User: A phenylalanine on a helix stands out among the many acidic residues at this site on a BrnT family toxin from Bacillaceae. The binder is a nanobody, numbered sequentially along its chain, as is the target.

Target: MFDWDRGNIEHIFQHDISPQEAEEAFYDPDRSIHHAHSGNRKIIGMTEDGRLLAIIYTKREKKIRPITGWDATETERKSYNRKRRQ

Starting nanobody: QVQLVESGGGLVQAGGSLRLSCAASGSISSIKAAGWYRQAPGKQRELVAVITDKGRTWYADSVEGRSTISSDNAKNTVYLQLSSLKPEDTAVYYCNAPVILADEGGERRQYWGQGTQVTVSS

Predicted starting complex, target first:
């Protein structure tokens, strides 16, 4: 499922994202998946409280390892909203 | 104005226990999560535990099984119960939380407390 340790919990919390918010973004059925730099992947997904996040992650031993994230940019939000309305 | 204040630190013998508190005050709409961190002399601050407003918890490996993070939302207070304390647990313990302000607009801001000292003697 998710691969959390002190390092990535601490890093993502420094970006004002809790591990729970990161997990909720992955569980968004309308999430989108993109390639990111250095072979990592990125999702754009919404939390249960309506916060739209970009989360950079990798897979490690069949688990999702979130690394960092941010509140979705204007471009990411417009793309997400257009998809949802369809 | 929002403040986080830690309390409950002190001097304790190895093997002992302490309950740390982090009380939040001010114009608060909600607290989304809280983290406990610690900083030992000459070391960088490190995460100990996190709790979310939905009661989910995560622990650093170094304290897993020896600590419990909990919250009392009616009091806007987060607790860290430490047990089986070791001299290497000696540090200043800080709480940190993203808070949704009660102001119109519901701004989200991160706050840090000033810390409470925990000293574990051998």
């Amino acid at each position: 499922m998710f691969d959390w340790d002190r390092g990535n919990i601490e890093h993502i919390f420094q970006h004002d994202i809790s591990p729970q918010e990161a997990e909720e973004a992955f569980y968004d059925p309308d999430r989108s998946i993109h390639h990111a730099h250095s072979g990592n992947r990125k999702i754009i997904g919404m939390t249960e409280d309506g916060r739209l996040l970009a989360i950079i992650y990798t897979k490690r031993e069949k688990k999702i390892r979130p690394i960092t994230g941010w509140d979705a940019t204007e471009t990411e939000r417009k793309s997400y909203n257009r998809k949802r309305r369809q | 104005q929002v403040q986080l204040v830690e309390s409950g630190g002190g001097l304790v013998q190895a093997g002992g226990s302490l309950r740390l508190s982090c009380a939040a005050s001010g114009s608060i709409s909600s607290i989304k999560a809280a983290g406990w961190y610690r900083q030992a002399p000459g070391k960088q601050r490190e995460l100990v535990a996190v709790i979310t407003d939905k009661g989910r918890t995560w622990y650093a490996d170094s304290v897993e099984g020896r600590s419990t993070i909990s919250s009392d939302n009616a009091k806007n207070t987060v607790y860290l119960q430490l047990s089986s304390l070791k001299p290497e647990d000696t540090a200043v313990y800080y709480c940190n939380a993203p808070v949704i302000l009660a102001d119109e607009g519901g701004e989200r801001r991160q706050y840090w407390g000033q810390g409470t000292q925990v000293t574990v003697s051998s």

How do they meet?

Reply: That residue, the target's Phe13, lies against the binder's Ala33, Tyr37 and Pro98, while CDR2 and CDR3 reach acidic groups nearby. Structures and effects on binding all come from computation, with nothing measured in a laboratory.

User: What does tyrosine in place of the binder's Arg108, in CDR3, do?

Reply: It ranks far lower than the starting design, our current lead. Arginine forms salt bridges with the target's Asp16 and Glu21 and hydrogen-bonds to the Asp16 backbone, despite the like charge of target Arg51 nearby. The mutant has no reliable placement, perhaps because the positive charge is gone.

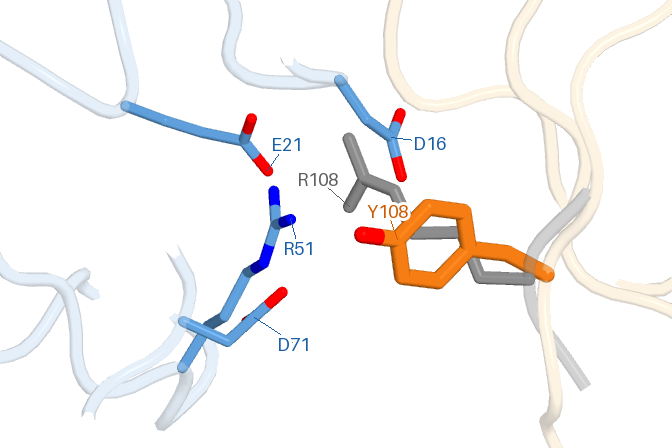
Tyrosine (orange) in place of binder Arg108 (gray), with target Asp16, Glu21, Arg51 and Asp71 in blue. Each close-up shows one of several predicted models, with close polar atoms joined by dashes; the text counts only contacts that most of the models share.

User: And aspartate in place of Arg56, in CDR2?

Reply: This mutation is predicted to diminish binding greatly. Arginine rests against the target's Gln20 and pairs with its Glu23. Aspartate would probably repel that glutamate, and no dependable complex emerges.

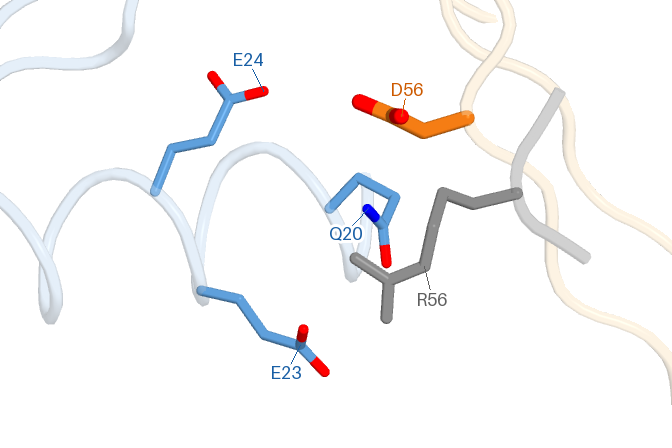
Aspartate replacing binder Arg56, near target Gln20, Glu23 and Glu24.

User: Lysine in place of Gln110, in CDR3?

Reply: By the score, it is far inferior. Glutamine hydrogen-bonds to the target's Asp16 and Phe13 backbone, whereas the mutant's docking is uncertain. Lysine's charge seems a poor substitute for the amide's geometry, even beside an acid.

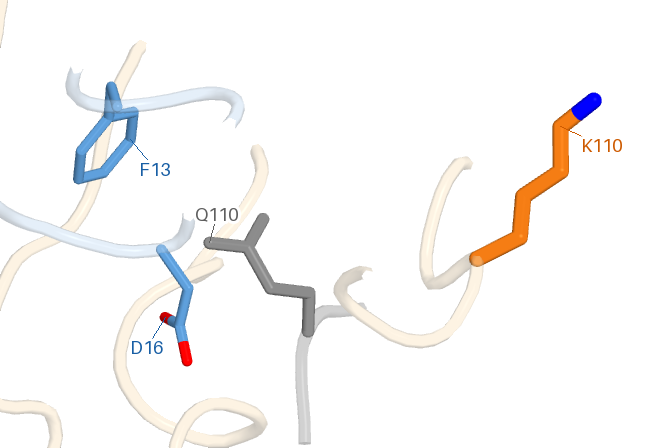
Lysine replacing binder Gln110, near target Phe13 and Asp16.

User: How about tyrosine in place of Gly35, in CDR1?

Reply: It is predicted to be very damaging. Glycine only grazes the target's Phe13, and with tyrosine no convincing arrangement appears. The ring may fill space that Phe13 needs.

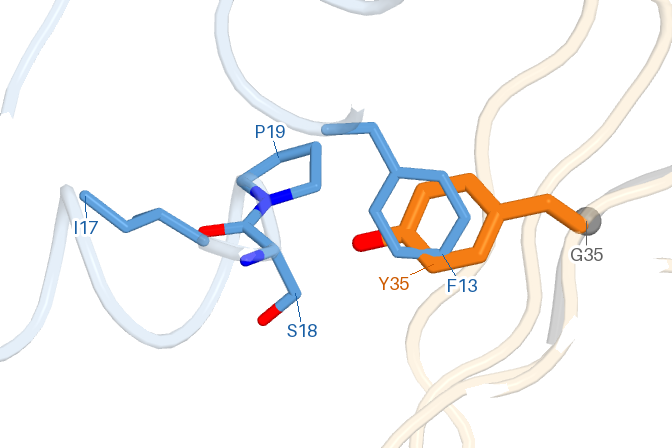
Tyrosine replacing binder Gly35, near target Phe13, Ile17, Ser18 and Pro19.

User: Glutamine in place of Arg108?

Reply: The mutant ranks much lower. Glutamine can donate hydrogen bonds but cannot reproduce arginine's salt bridges to the target's Asp16 and Glu21, which may be why its placement is unresolved.

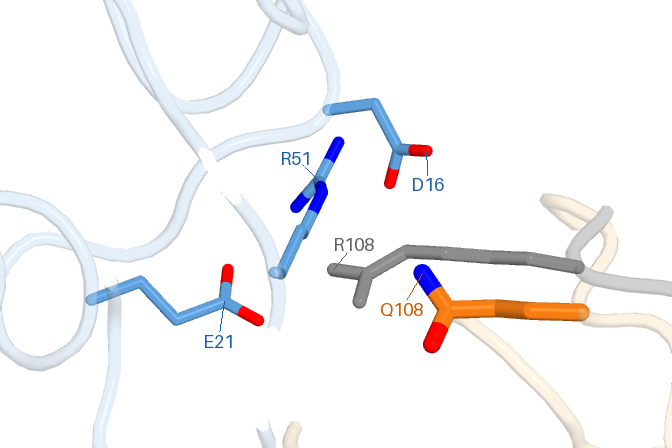
Glutamine replacing binder Arg108, near target Asp16, Glu21 and Arg51.

User: What of asparagine in place of Pro98, in CDR3?

Reply: It is predicted to be tolerated, leaving the current lead unchanged. Proline's contact with the target's Phe13 gives way to a hydrogen bond with its Asp16. Binder Val50 and Leu47 gain contact with target Phe13 and Arg6, respectively. Meanwhile binder Tyr37 leaves Phe13, Trp58 leaves target Gln20, and Arg108 loses its backbone hydrogen bond. These shifts appear to cancel.

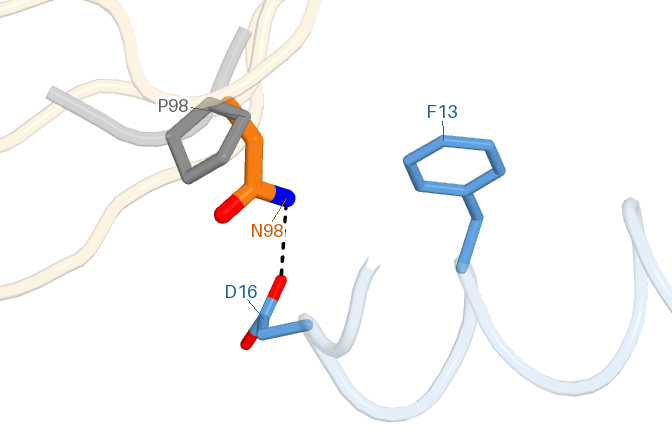
Asparagine replacing binder Pro98, near target Phe13 and Asp16.

User: Tryptophan in place of Arg108?

Reply: A large drop in binding is predicted, with no trustworthy complex. The bulky, neutral indole presumably cannot stand in for arginine's charge beside the target's Asp16 and Glu21.

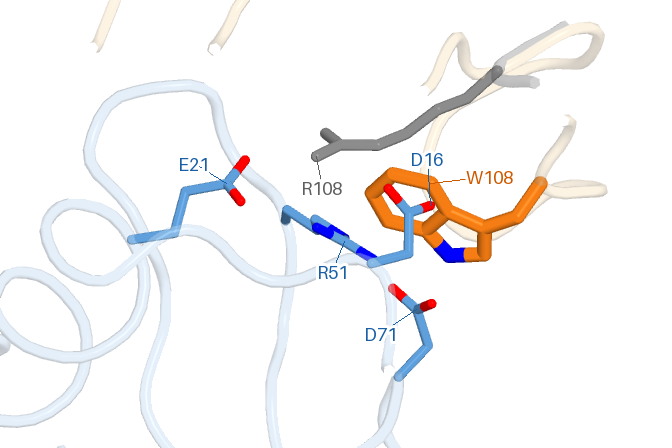
Tryptophan replacing binder Arg108, near target Asp16, Glu21, Arg51 and Asp71.

User: And isoleucine in place of Ala33, in CDR1?

Reply: It ranks lower. Alanine's methyl group sits against the target's Phe13, but the mutant cannot be positioned reliably. Although isoleucine is also nonpolar, its branched side chain may crowd the ring.

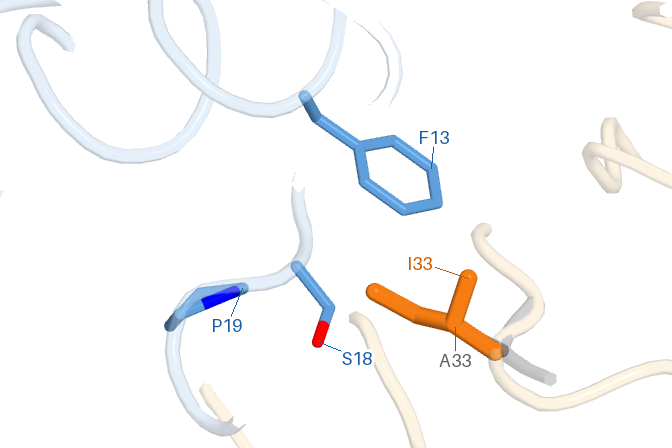
Isoleucine replacing binder Ala33, near target Phe13, Ser18 and Pro19.

User: Aspartate in place of Thr52, in CDR2?

Reply: The score marks it as inferior. Threonine nestles against the target's Gln20 and hydrogen-bonds to it, while the mutant's geometry is uncertain. Losing the hydroxyl and adding negative charge near an acidic surface could both contribute.

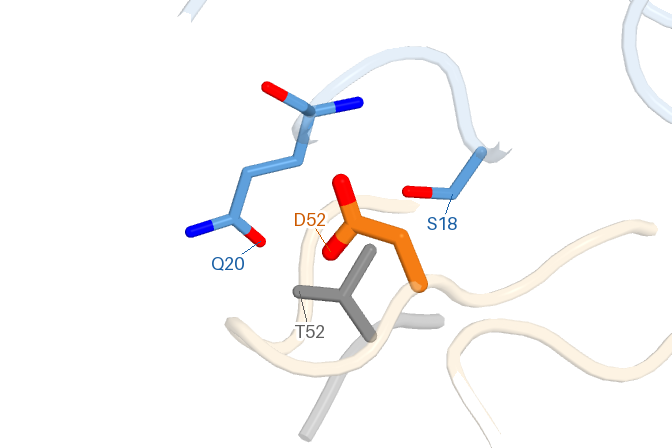
Aspartate replacing binder Thr52, near target Ser18 and Gln20.

User: Leucine in place of Thr52?

Reply: This one ranks far lower, also without a dependable placement. Leucine is larger and cannot hydrogen-bond to the target's Gln20 through its side chain. Together, these mutants suggest a need for something small, neutral and polar.

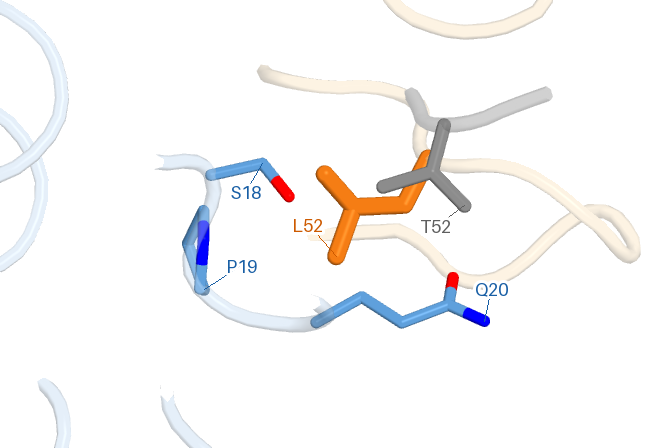
Leucine replacing binder Thr52, near target Ser18, Pro19 and Gln20.

User: Lysine in place of Arg108?

Reply: It ranks about level with the current lead, which stays. The nanobody docks differently, however, and lysine makes no lasting contact where arginine engages the target's Asp16 and Glu21. Keeping the charge may matter, but the contacts do not explain the tie.

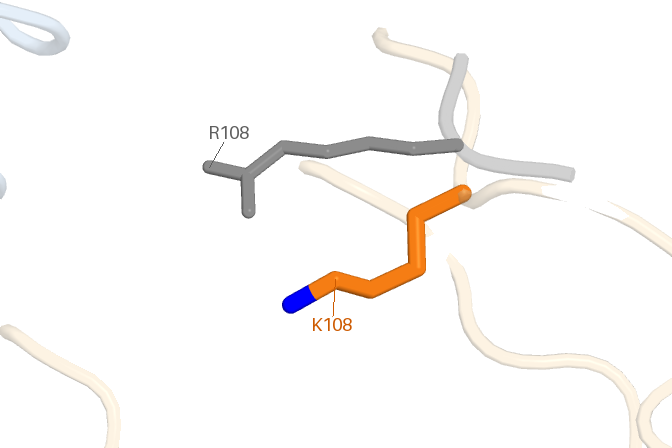
Lysine replacing binder Arg108.

User: Threonine in place of Pro98?

Reply: Predicted binding is essentially unchanged, and the mutation is not kept. Threonine leaves the target's Phe13 and just brushes its Asp16. Binder Val50 takes over from Tyr37 against Phe13, and binder Gln110 loses its hydrogen bond to Asp16. Proline itself seems dispensable.

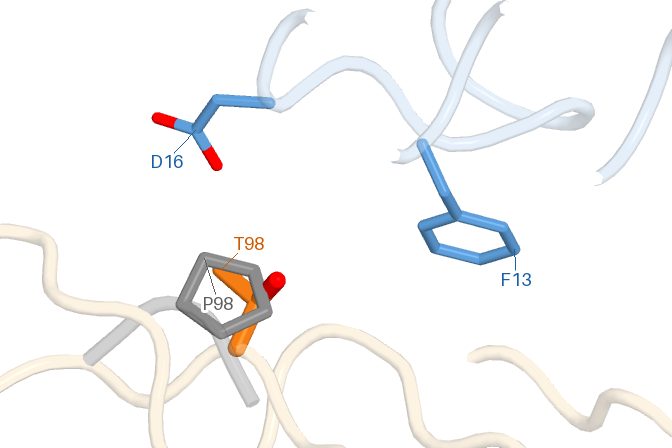
Threonine replacing binder Pro98, near target Phe13 and Asp16.

User: What about arginine in place of Ser30, in CDR1?

Reply: It is predicted to boost binding and becomes the current lead. Serine has no consistent partner, whereas the longer arginine forms a salt bridge with the target's Asp49, which binder Lys32 also engages. That apparently outweighs losing the hydrogen bond between binder Gln110 and target Asp16.

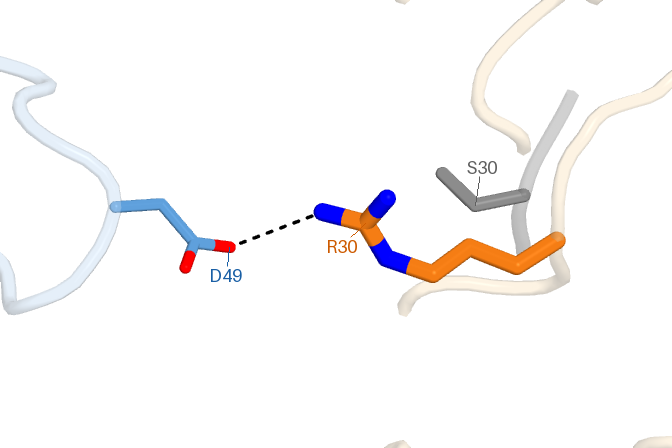
Arginine replacing binder Ser30, near target Asp49.

User: Valine in place of Arg108?

Reply: It is far inferior by the score to the current lead, which now carries Arg30. The nanobody sits differently, and valine holds no persistent contact in place of the bridges to the target's Asp16 and Glu21. Every neutral replacement here fares poorly, suggesting that charge matters.

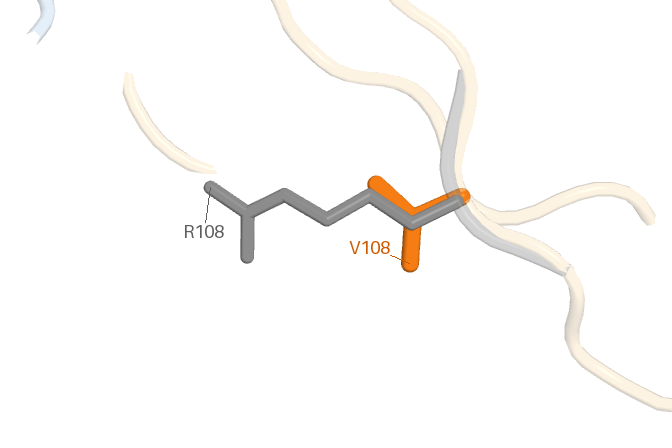
Valine replacing binder Arg108.

User: Arginine in place of Lys54, in CDR2?

Reply: This mutation is predicted to be damaging. Lysine lies along the target's Gln20 and bridges its Glu24 and Glu48. Arginine instead presses against the target's positively charged Arg51, and binder Trp58 loses touch with Gln20. Trading attraction for repulsion plausibly explains the decline.

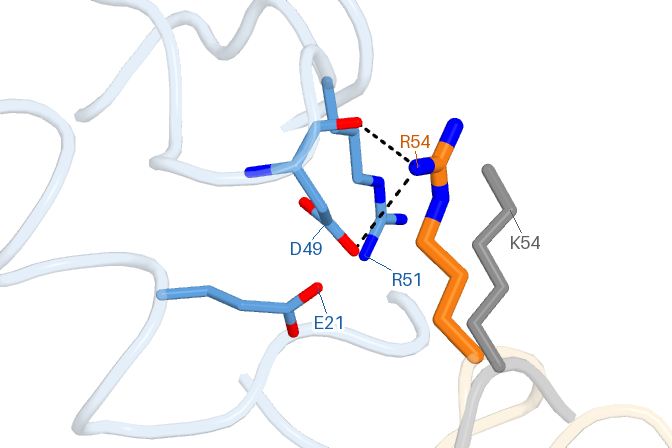
Arginine replacing binder Lys54, near target Glu21, Asp49 and Arg51.

User: Glutamate in place of Val50, in CDR2?

Reply: It ranks far lower. Valine lightly contacts the target's Ile9, Phe13 and Pro19, and the mutant yields no credible complex. Burying a carboxylate against that nonpolar patch is probably costly.

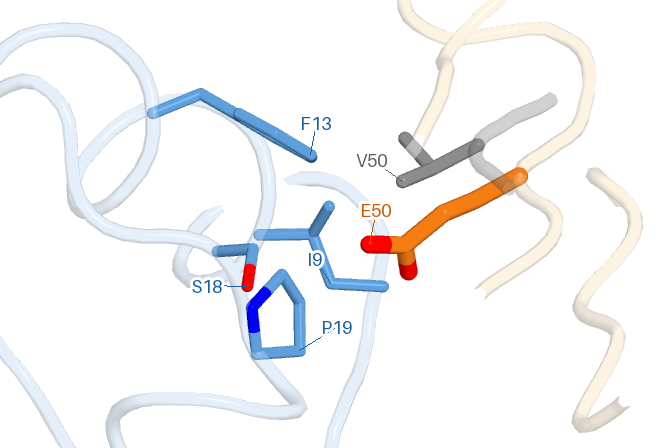
Glutamate replacing binder Val50, near target Ile9, Phe13, Ser18 and Pro19.

User: Phenylalanine in place of Trp58, in CDR2?

Reply: It is superior by the score and joins Arg30 in the current lead. Phenylalanine keeps tryptophan's contacts with the target's Trp4, Ile9 and Pro19 but gives up Gln20, and binder Gln110 regains its hydrogen bond to target Asp16. The smaller ring may let the interface settle more comfortably.

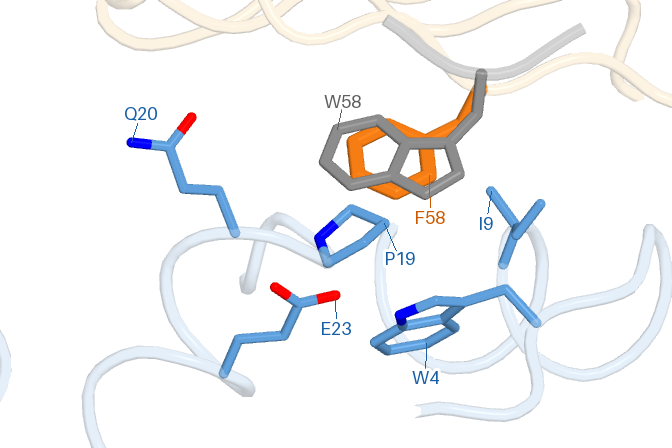
Phenylalanine replacing binder Trp58, near target Trp4, Ile9, Pro19, Gln20 and Glu23.

User: Leucine in place of Lys32, in CDR1?

Reply: It is predicted to diminish binding sharply. Lysine leans on the target's Glu21 and pairs with its Asp49, while the mutant's placement is doubtful. Leucine offers those acids no countercharge, and binder Arg30 apparently cannot compensate.

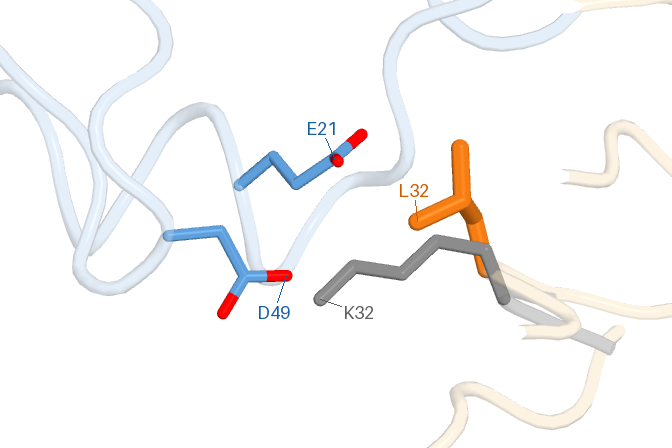
Leucine replacing binder Lys32, near target Glu21 and Asp49.

User: Histidine in place of Phe58?

Reply: The mutant ranks much lower, with no reliable docking. Histidine is smaller and more polar, so it probably matches the target's Trp4, Ile9 and Pro19 less well than phenylalanine or tryptophan.

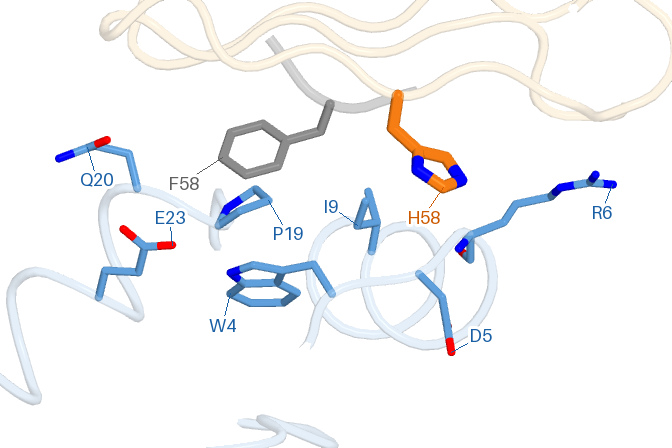
Histidine replacing binder Phe58, near target residues including Trp4, Ile9 and Pro19.

User: Which design comes out best overall?

Reply: The one with arginine in place of Ser30 and phenylalanine in place of Trp58. It ranks far higher than the start, and its interface is modelled with confidence.

Final nanobody: QVQLVESGGGLVQAGGSLRLSCAASGSISRIKAAGWYRQAPGKQRELVAVITDKGRTFYADSVEGRSTISSDNAKNTVYLQLSSLKPEDTAVYYCNAPVILADEGGERRQYWGQGTQVTVSS

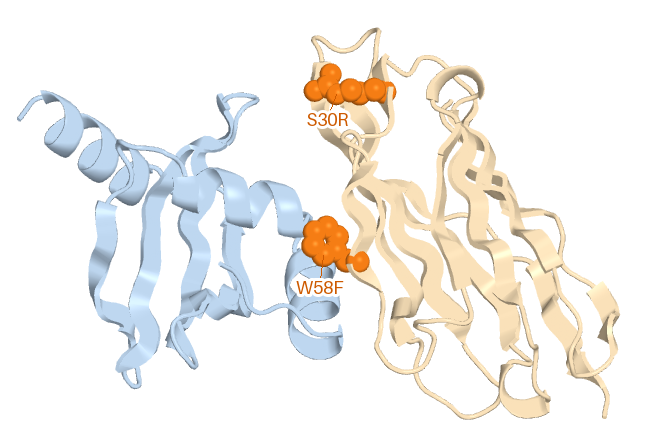
The final complex, with the target pale blue, the binder pale orange and the changed side chains as orange spheres.

User: So what does this target want from a binder?

Reply: The predictions favor a snug nonpolar center surrounded by well-placed positive charges. Around the target's Phe13, they favor small residues at binder positions 33 and 35 and a nonpolar valine at 50, while position 98 accepts asparagine or threonine. Against the target's Trp4, Ile9 and Pro19, phenylalanine is the best ring tried at binder position 58.

Among charged residues, they favor binder Arg30 and Lys32 for target Asp49, Lys54 for target Glu24 and Glu48, and Arg56 for target Glu23. Binder Arg108 serves target Asp16 and Glu21, with lysine ranking similarly in a different orientation. Neutral hydrogen bonding is preferred from binder Thr52 to target Gln20 and from binder Gln110 to target Asp16.

The predictions disfavor bulk beside the target's Phe13, acids at binder positions 50, 52 and 56, histidine at 58, and loss of charge at 32 or 108. Positive charge must also fit its position, since arginine at 54 and lysine at 110 both rank lower.